# Substitutions in a nanobody against flavodoxin

The target is flavodoxin from Eubacteriales: MNSKKLVVYYSMDGNTKQVAEKIHKATGADIVEIDTVIPYTGTDEEIVKQGEDEVKRKYMPQIKPLQVNLGDYDTIIIGTPTWWYTMSPAILTFITSNDFAGKTVIPFQTHAGWPGHGMKDIKDACKDASVMNEKTIKFSPQQFGLMETSEKELSKWIETLK

The starting nanobody, numbered sequentially along its chain: QVQLVESGGGLVQAGGSLRLSCAASGYISDFSAMGWFRQAPGKEREGVAAMSLWSGSTLYADSVKGRFTISRDKGKNTVYLQMDSLKPEDTATYYCAAMRLLPSGNELYHWGQGTQVTVSS

Co-folded model of the target and the binder:
Amino acid sequence: MNSKKLVVYYSMDGNTKQVAEKIHKATGADIVEIDTVIPYTGTDEEIVKQGEDEVKRKYMPQIKPLQVNLGDYDTIIIGTPTWWYTMSPAILTFITSNDFAGKTVIPFQTHAGWPGHGMKDIKDACKDASVMNEKTIKFSPQQFGLMETSEKELSKWIETLK
Amino acid sequence: QVQLVESGGGLVQAGGSLRLSCAASGYISDFSAMGWFRQAPGKEREGVAAMSLWSGSTLYADSVKGRFTISRDKGKNTVYLQMDSLKPEDTATYYCAAMRLLPSGNELYHWGQGTQVTVSS
Repeated sequence: MNSKKLVVYYSMDGNTKQVAEKIHKATGADIVEIDTVIPYTGTDEEIVKQGEDEVKRKYMPQIKPLQVNLGDYDTIIIGTPTWWYTMSPAILTFITSNDFAGKTVIPFQTHAGWPGHGMKDIKDACKDASVMNEKTIKFSPQQFGLMETSEKELSKWIETLK
Repeated sequence: QVQLVESGGGLVQAGGSLRLSCAASGYISDFSAMGWFRQAPGKEREGVAAMSLWSGSTLYADSVKGRFTISRDKGKNTVYLQMDSLKPEDTATYYCAAMRLLPSGNELYHWGQGTQVTVSS
């Protein structure tokens, strides 16, 4: 019961942030948003093309310093949107830049229809951590911010995080 | 706006093959991927196969890997799903989808009308 928990997430369109905030409110876990030093800018088409390129070459954009010390936490809950069927590049930077040995890692992934291989990729990148209790959360493919995973299903999973 | 027309569904015995086609007409440059989803009665629609329209990279559901192949006709806006070694569990309505994978307030998915695939034992 005394395990200290942190939610760390990246969110571009707010869907992943919405889930992270629900976890924070329900569990009391500390919460931190990852932000890239160089923001994604341009037209939607330009951002989507950059996203595919970054995912394909496993690019790790520089992220802004976190406002927490990961050493203070036993459990890291990691939230990512789905970029080209996997985790976002910013989350790859976070995972590869930190040591999770001896920690529990609980990933969640938001998607609009197909999460792809994101959970497998997170597990592969978090070698030496205990990666468990992963969850995918579906949002509407028609309207950003509208969760399609039911409140009952999400609440059941969040209870397992307490 | 894009229009998606599926064809190639039907009734087949287990172990058989079908090839689905999806012809896209209209303005497909707004989409980043095309793919196939399926929905069996009483179940949610699920992804089957997808392909990037830019790189050609593919993704398959675990339940169909090694049996289904997505492909695209070069120079045409047509995507195919070759379905081999069909099982009764593959029975579903199959939908073609055009997808924008990075949300910005635009619609993420555009669906075809669906084509029925029925696999008898």

All structures and effects on binding here are a model's predictions, plausible estimates rather than measurements.

## Round 1: A33Y, S52V and G105M

What happens when the starting design, our first reference, takes A33Y in CDR1, S52V in CDR2 and G105M in CDR3? Predicted affinity falls sharply, and the variant cannot be placed reliably on the target.

In the reference, Ser52 hydrogen-bonds to the target's Glu52 and rests against its Trp84. Valine cannot make that bond, while the other substitutions add bulk where there was little target contact. Any of them could be responsible.

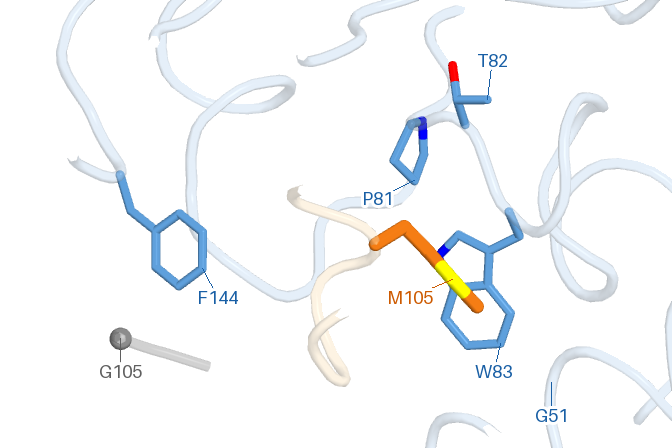
G105M, with the variant overlaid on the earlier pose near the target's Trp83 and Phe144, showing the old side chain in gray, the new in orange and target residues in blue. Dashes in these pictures mark polar contacts in a single prediction; the description keeps to bonds found in a majority of the models.

## Round 2: G105N

How does asparagine alone fare at position 105? The modelled interface is about as good as before, so the reference stays.

Gly105 has no consistent partner, whereas Asn105 reaches the target's Phe144. Meanwhile, the binder's Ala50 loses touch with the target's Trp114, which may offset the gain.

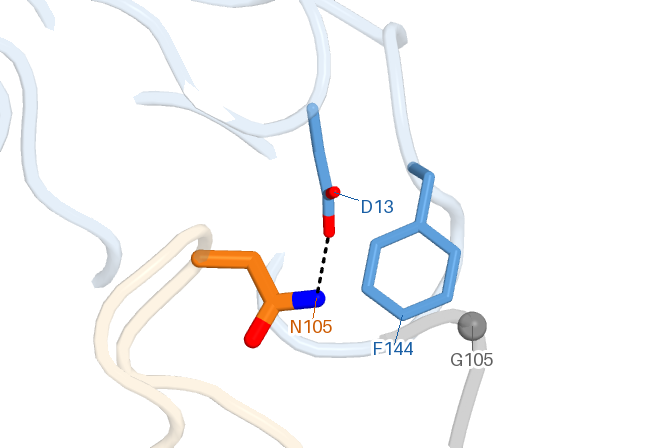
G105N near the target's Asp13 and Phe144, with the old binder overlaid on the new pose.

## Round 3: S104R

What does S104R, a positive charge in CDR3, do? Predicted affinity hardly moves, and the substitution is set aside.

Ser104 makes no lasting contact. Arginine forms a salt bridge with the target's Asp44, hydrogen-bonds to the Gly42 backbone and leans on Ile47. The cost of immobilizing and desolvating a long, charged side chain may cancel these gains.

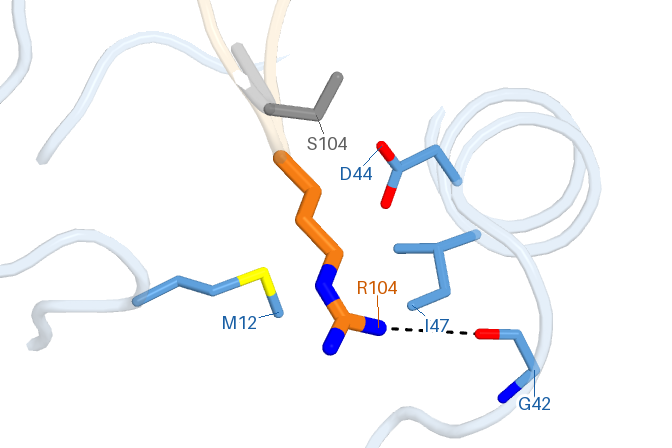
S104R near the target's Gly42, Asp44 and Ile47, with the old binder overlaid on the new pose.

## Round 4: S52R, L102V and P103Y

What follows from S52R in CDR2 with L102V and P103Y in CDR3? The variant is expected to be a much weaker binder, with no dependable pose, and is dropped.

Arginine may be too long for Ser52's place beside the target's Glu52 and Trp84. Leu102 only grazes the target's Val48 and Pro103 has no steady partner, but replacing proline could reshape the loop. These causes cannot be separated.

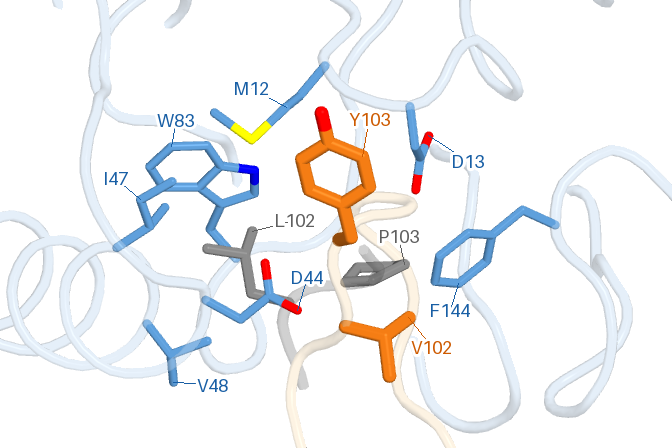
P103Y and L102V near the target's Asp44, Val48 and Trp83, with the variant overlaid on the earlier pose.

## Round 5: A50Y, W54Y and L102W

How do A50Y and W54Y in CDR2 combine with L102W? Predicted affinity stays roughly level, leaving the reference in place.

Tyr50 adds the target's Trp84 to alanine's contacts with Tyr85 and Trp114, and Trp102 lies against Met12, Ile47 and Val48. Tyr54 gives up the target's Glu52, while the binder's Arg100 gains a salt bridge to Asp44. A level result may conceal opposing effects.

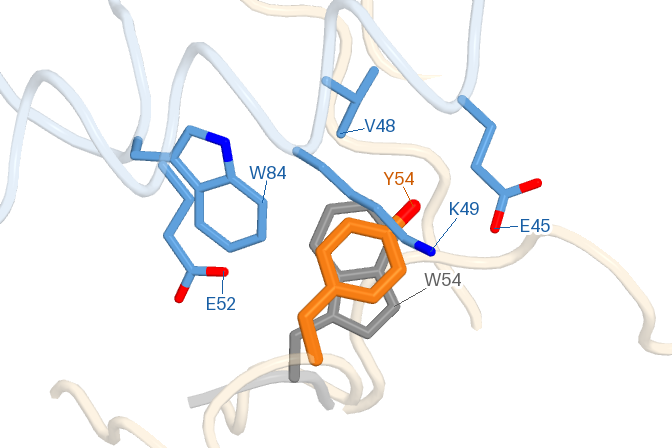
W54Y among the target's Val48, Lys49, Glu52 and Trp84.

## Round 6: Y109W

Does Y109W, a larger ring in CDR3, make a difference? The modelled interface neither improves nor deteriorates appreciably, and tyrosine stays.

Both rings sit against the target's Pro141. Trp109 adds a backbone hydrogen bond to Gln142, which the binder's Leu108 now touches too, but its Trp54 loses the target's Trp84.

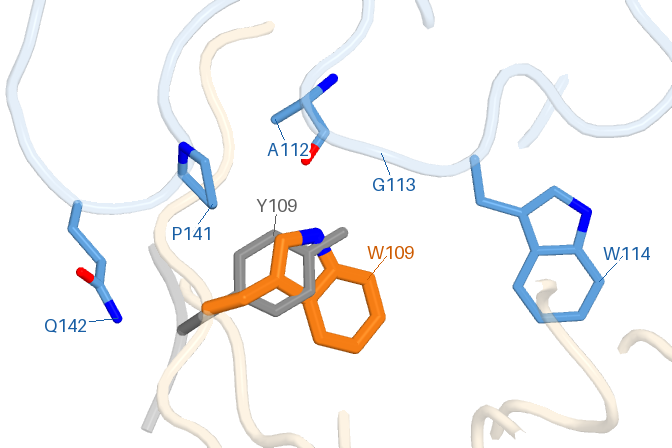
Y109W beside the target's Pro141 and Gln142.

## Round 7: W54Y

What does W54Y do by itself? Predicted affinity rises greatly, and this variant becomes the reference.

Tryptophan touches Val48, Lys49 and Glu52 on a target helix, plus Trp84 on a loop. Tyrosine keeps only Lys49 and Trp84. Elsewhere, the binder's Arg100 pairs with Asp44 and its Leu108 meets Gln142, though its Ala50 loses Trp114. The smaller ring may let the nanobody settle better, a benefit that the other substitutions in round 5 apparently masked.

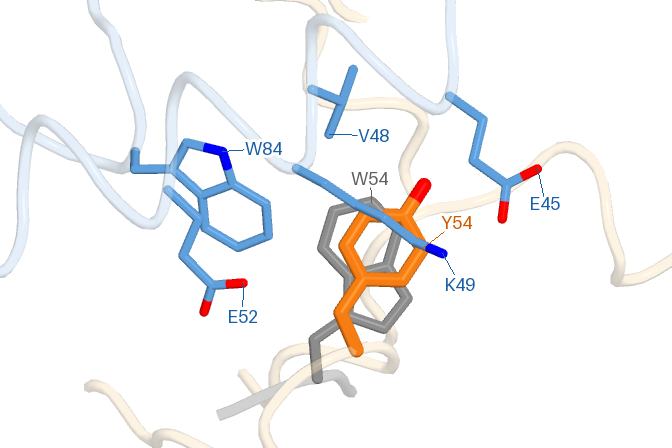
W54Y beside the target's Lys49 and Trp84.

## Round 8: L102W

And if L102W alone is added to this reference? The modelled interface deteriorates, so the substitution is not kept.

Leucine just brushes the target's Asp44 and Val48, while tryptophan presses against both and Ile47. However, the binder's Ser57 loses its hydrogen bond to Lys56, and its Leu108 leaves Gln142. The local gain seems to come at the expense of fit elsewhere.

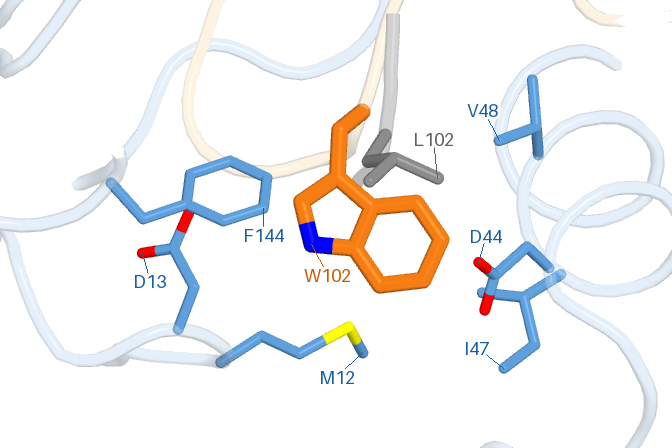
L102W near the target's Asp44, Ile47 and Val48.

## Round 9: G105I

How does a branched, hydrophobic side chain fare at position 105? Predicted affinity drops steeply with G105I, and glycine remains.

Isoleucine reaches the target's Asp44 and Val48, where glycine had no regular contact, and the bond from the binder's Ser57 to Lys56 disappears. Since asparagine was tolerated in the starting design, isoleucine's branching may be what strains this loop.

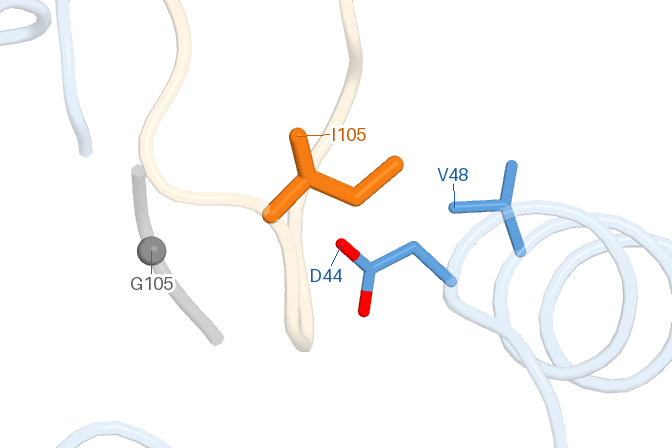
G105I near the target's Asp44 and Val48, with the old binder overlaid on the new pose.

## Round 10: M99I

What comes of M99I in CDR3? The variant is expected to bind about as well as the reference, which stands.

Either side chain only skims the target's Tyr85. The binder's Tyr60 and Glu107 gain hydrogen bonds to His117 and Gly113 respectively, its Leu108 loses Gln142, and its Tyr109 trades Ala112 for Gly113. These shifts appear to balance.

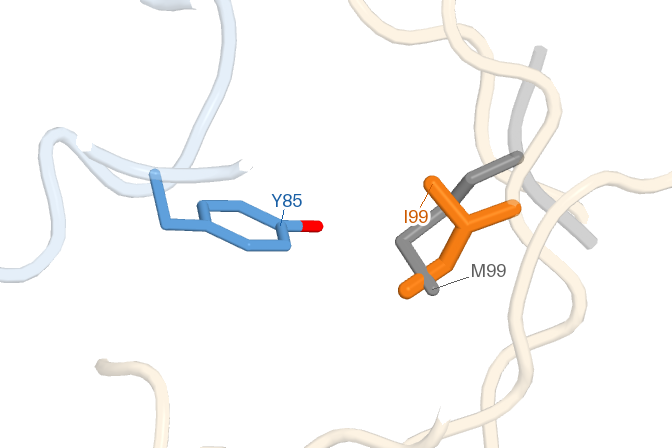
M99I next to the target's Tyr85.

## Round 11: M99I, L102W and L108Y

What if M99I, L102W and L108Y enter CDR3 together? The modelled interface improves, and all three pass into the new reference.

Ile99 stays marginal, and Tyr108 takes over leucine's contact with the target's Gln142. Trp102 now lies against Asp44 and Phe144, rather than the Ile47 and Val48 it met in round 8. The binder's Leu101 gains Val48, while its Arg100 loses the salt bridge. Neither M99I nor L102W helped alone and L108Y was not tested separately, so the credit belongs to the combination.

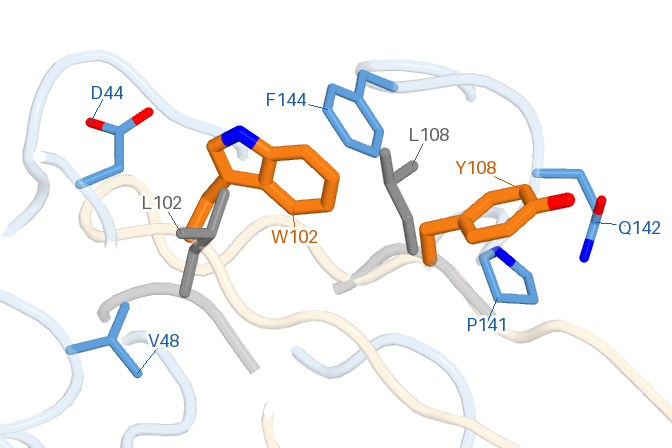
L102W and L108Y near the target's Asp44, Gln142 and Phe144.

## Round 12: S57T, L101E and P103Q

How does the design respond to S57T in CDR2 with L101E and P103Q in CDR3? Predicted affinity falls, and none is carried forward.

Thr57 exchanges serine's hydrogen bond to the target's Lys56 for bonds to Glu52 and Tyr85. Gln103 bonds to Trp84 and the Ile47 backbone but gives up proline's contacts with Met12 and Asp44. Glu101 loses leucine's contact with Trp84 and brings a negative charge near the target's Asp13 and Asp44. Repulsion is a plausible cause, though it is not isolated.

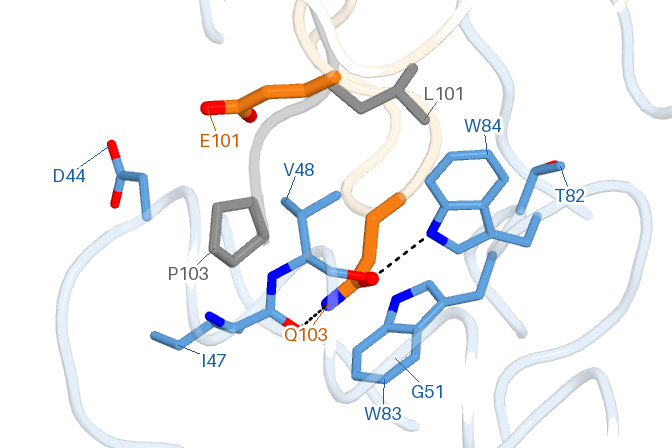
P103Q and L101E near the target's Asp44, Ile47 and Trp84, with the old binder overlaid on the new pose.

## Round 13: G105S

What about serine at position 105? G105S is expected to make a far weaker binder, so the reference holds.

Glycine now sits lightly against the target's Pro81 and Thr82. Serine hydrogen-bonds to Asn15, and the binder's Leu101 gains Tyr85. But Leu101 loses Val48, and the neighboring Trp102 and Pro103 lose Phe144 and Asp44 respectively. In this version of CDR3, even a small side chain seems to disturb the loop's fit.

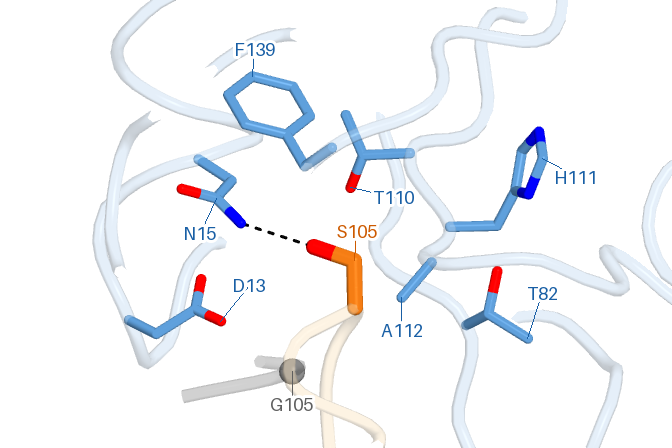
G105S near the target's Asn15 and Thr82.

## Round 14: S55T, W102L and Y109D

Where do S55T in CDR2, the reversal W102L and Y109D lead? The modelled interface deteriorates badly, and the variant is discarded.

Thr55 preserves serine's hydrogen bond to the target's Glu52, and Leu102 keeps Phe144 but loses Asp44. Asp109 scarcely reaches Pro141 and Gln142, where tyrosine provided packing and backbone hydrogen bonds. The binder's Ser57 also loses its bond to Lys56. Removing the ring at 109 may matter most, but the substitutions are not tested apart.

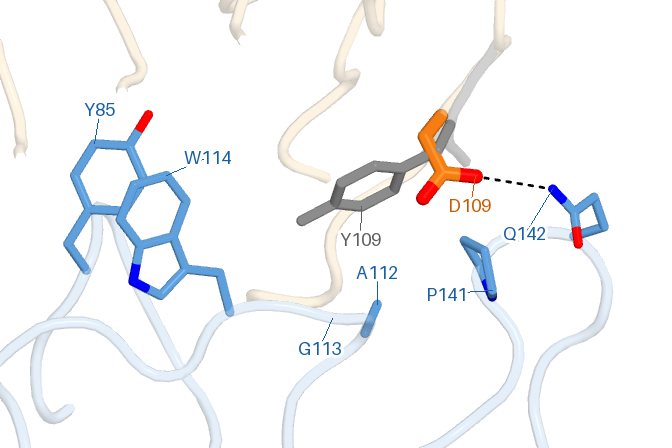
Y109D near the target's Pro141 and Gln142.

## Round 15: Y109F

What is the effect of removing Tyr109's hydroxyl? Y109F leaves predicted affinity essentially unchanged, and tyrosine is retained.

Phenylalanine lies against the target's Pro141 and Gly113, although the backbone hydrogen bonds lapse and the binder's Tyr108 loses Gln142. Together with round 6, this suggests that the ring matters more than the hydroxyl.

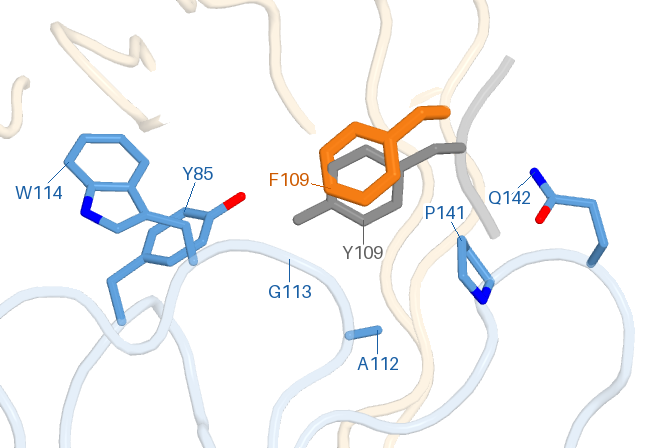
Y109F beside the target's Gly113 and Pro141.

## Round 16: L101F

How does an aromatic ring fare at position 101? With L101F, predicted affinity rises and the variant becomes the reference.

Phenylalanine keeps leucine's contacts with the target's Val48 and Trp84 and adds Tyr85. Its broad, nonpolar face probably covers this hydrophobic patch more fully, without the charge that glutamate brought.

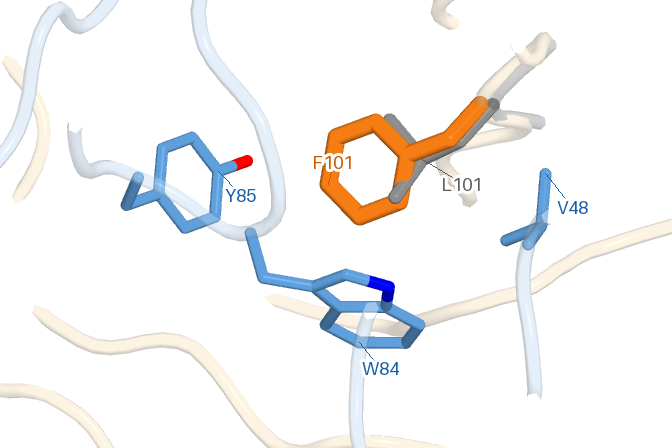
L101F among the target's Val48, Trp84 and Tyr85.

## The resulting design

The best design carries W54Y, M99I, L101F, L102W and L108Y. It has a confidently modelled interface and is expected to be a much stronger binder than the starting nanobody.

Its sequence is: QVQLVESGGGLVQAGGSLRLSCAASGYISDFSAMGWFRQAPGKEREGVAAMSLYSGSTLYADSVKGRFTISRDKGKNTVYLQMDSLKPEDTATYYCAAIRFWPSGNEYYHWGQGTQVTVSS

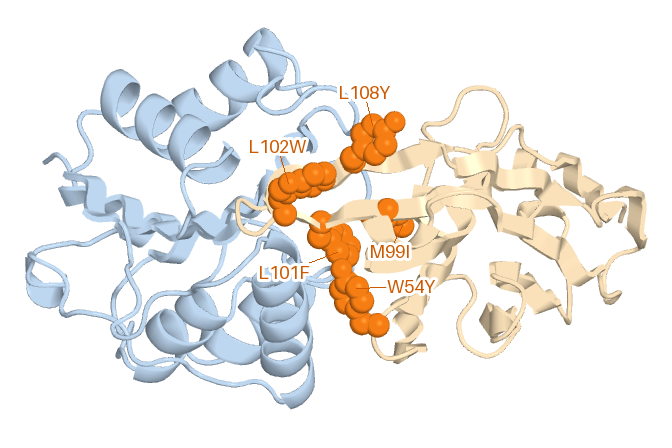
The final complex, with flavodoxin in pale blue, the nanobody in pale orange and side chains that differ from the start as orange spheres.

## What this target wants from a binder

The predictions favor aromatic cover for the target's Trp84 and Tyr85. The clearest gains come from tyrosine at binder position 54, against Lys49 and Trp84, and phenylalanine at 101, against Val48, Trp84 and Tyr85. The binder's Phe37 and Leu59 extend this hydrophobic contact to Trp114.

Along the target helix, the modelled interface uses small hydrogen-bonding side chains: binder serines 52 and 55 for Glu52, and 57 for Lys56. In CDR3, Pro103 fits against the target's Met12, Ile47 and Val48. Trp102 spans Asp44 and Phe144, though it is favored only in company with Ile99 and Tyr108. At 109, any of the three aromatic rings tried suits the target's Pro141.

The predictions argue for keeping Gly105, where asparagine was at best neutral. With less certainty, because these substitutions came in groups, they argue against acidic residues at 101 or 109 and against replacing Ser52 or Pro103. A new contact tends to be favored only when the rest of the interface keeps its fit.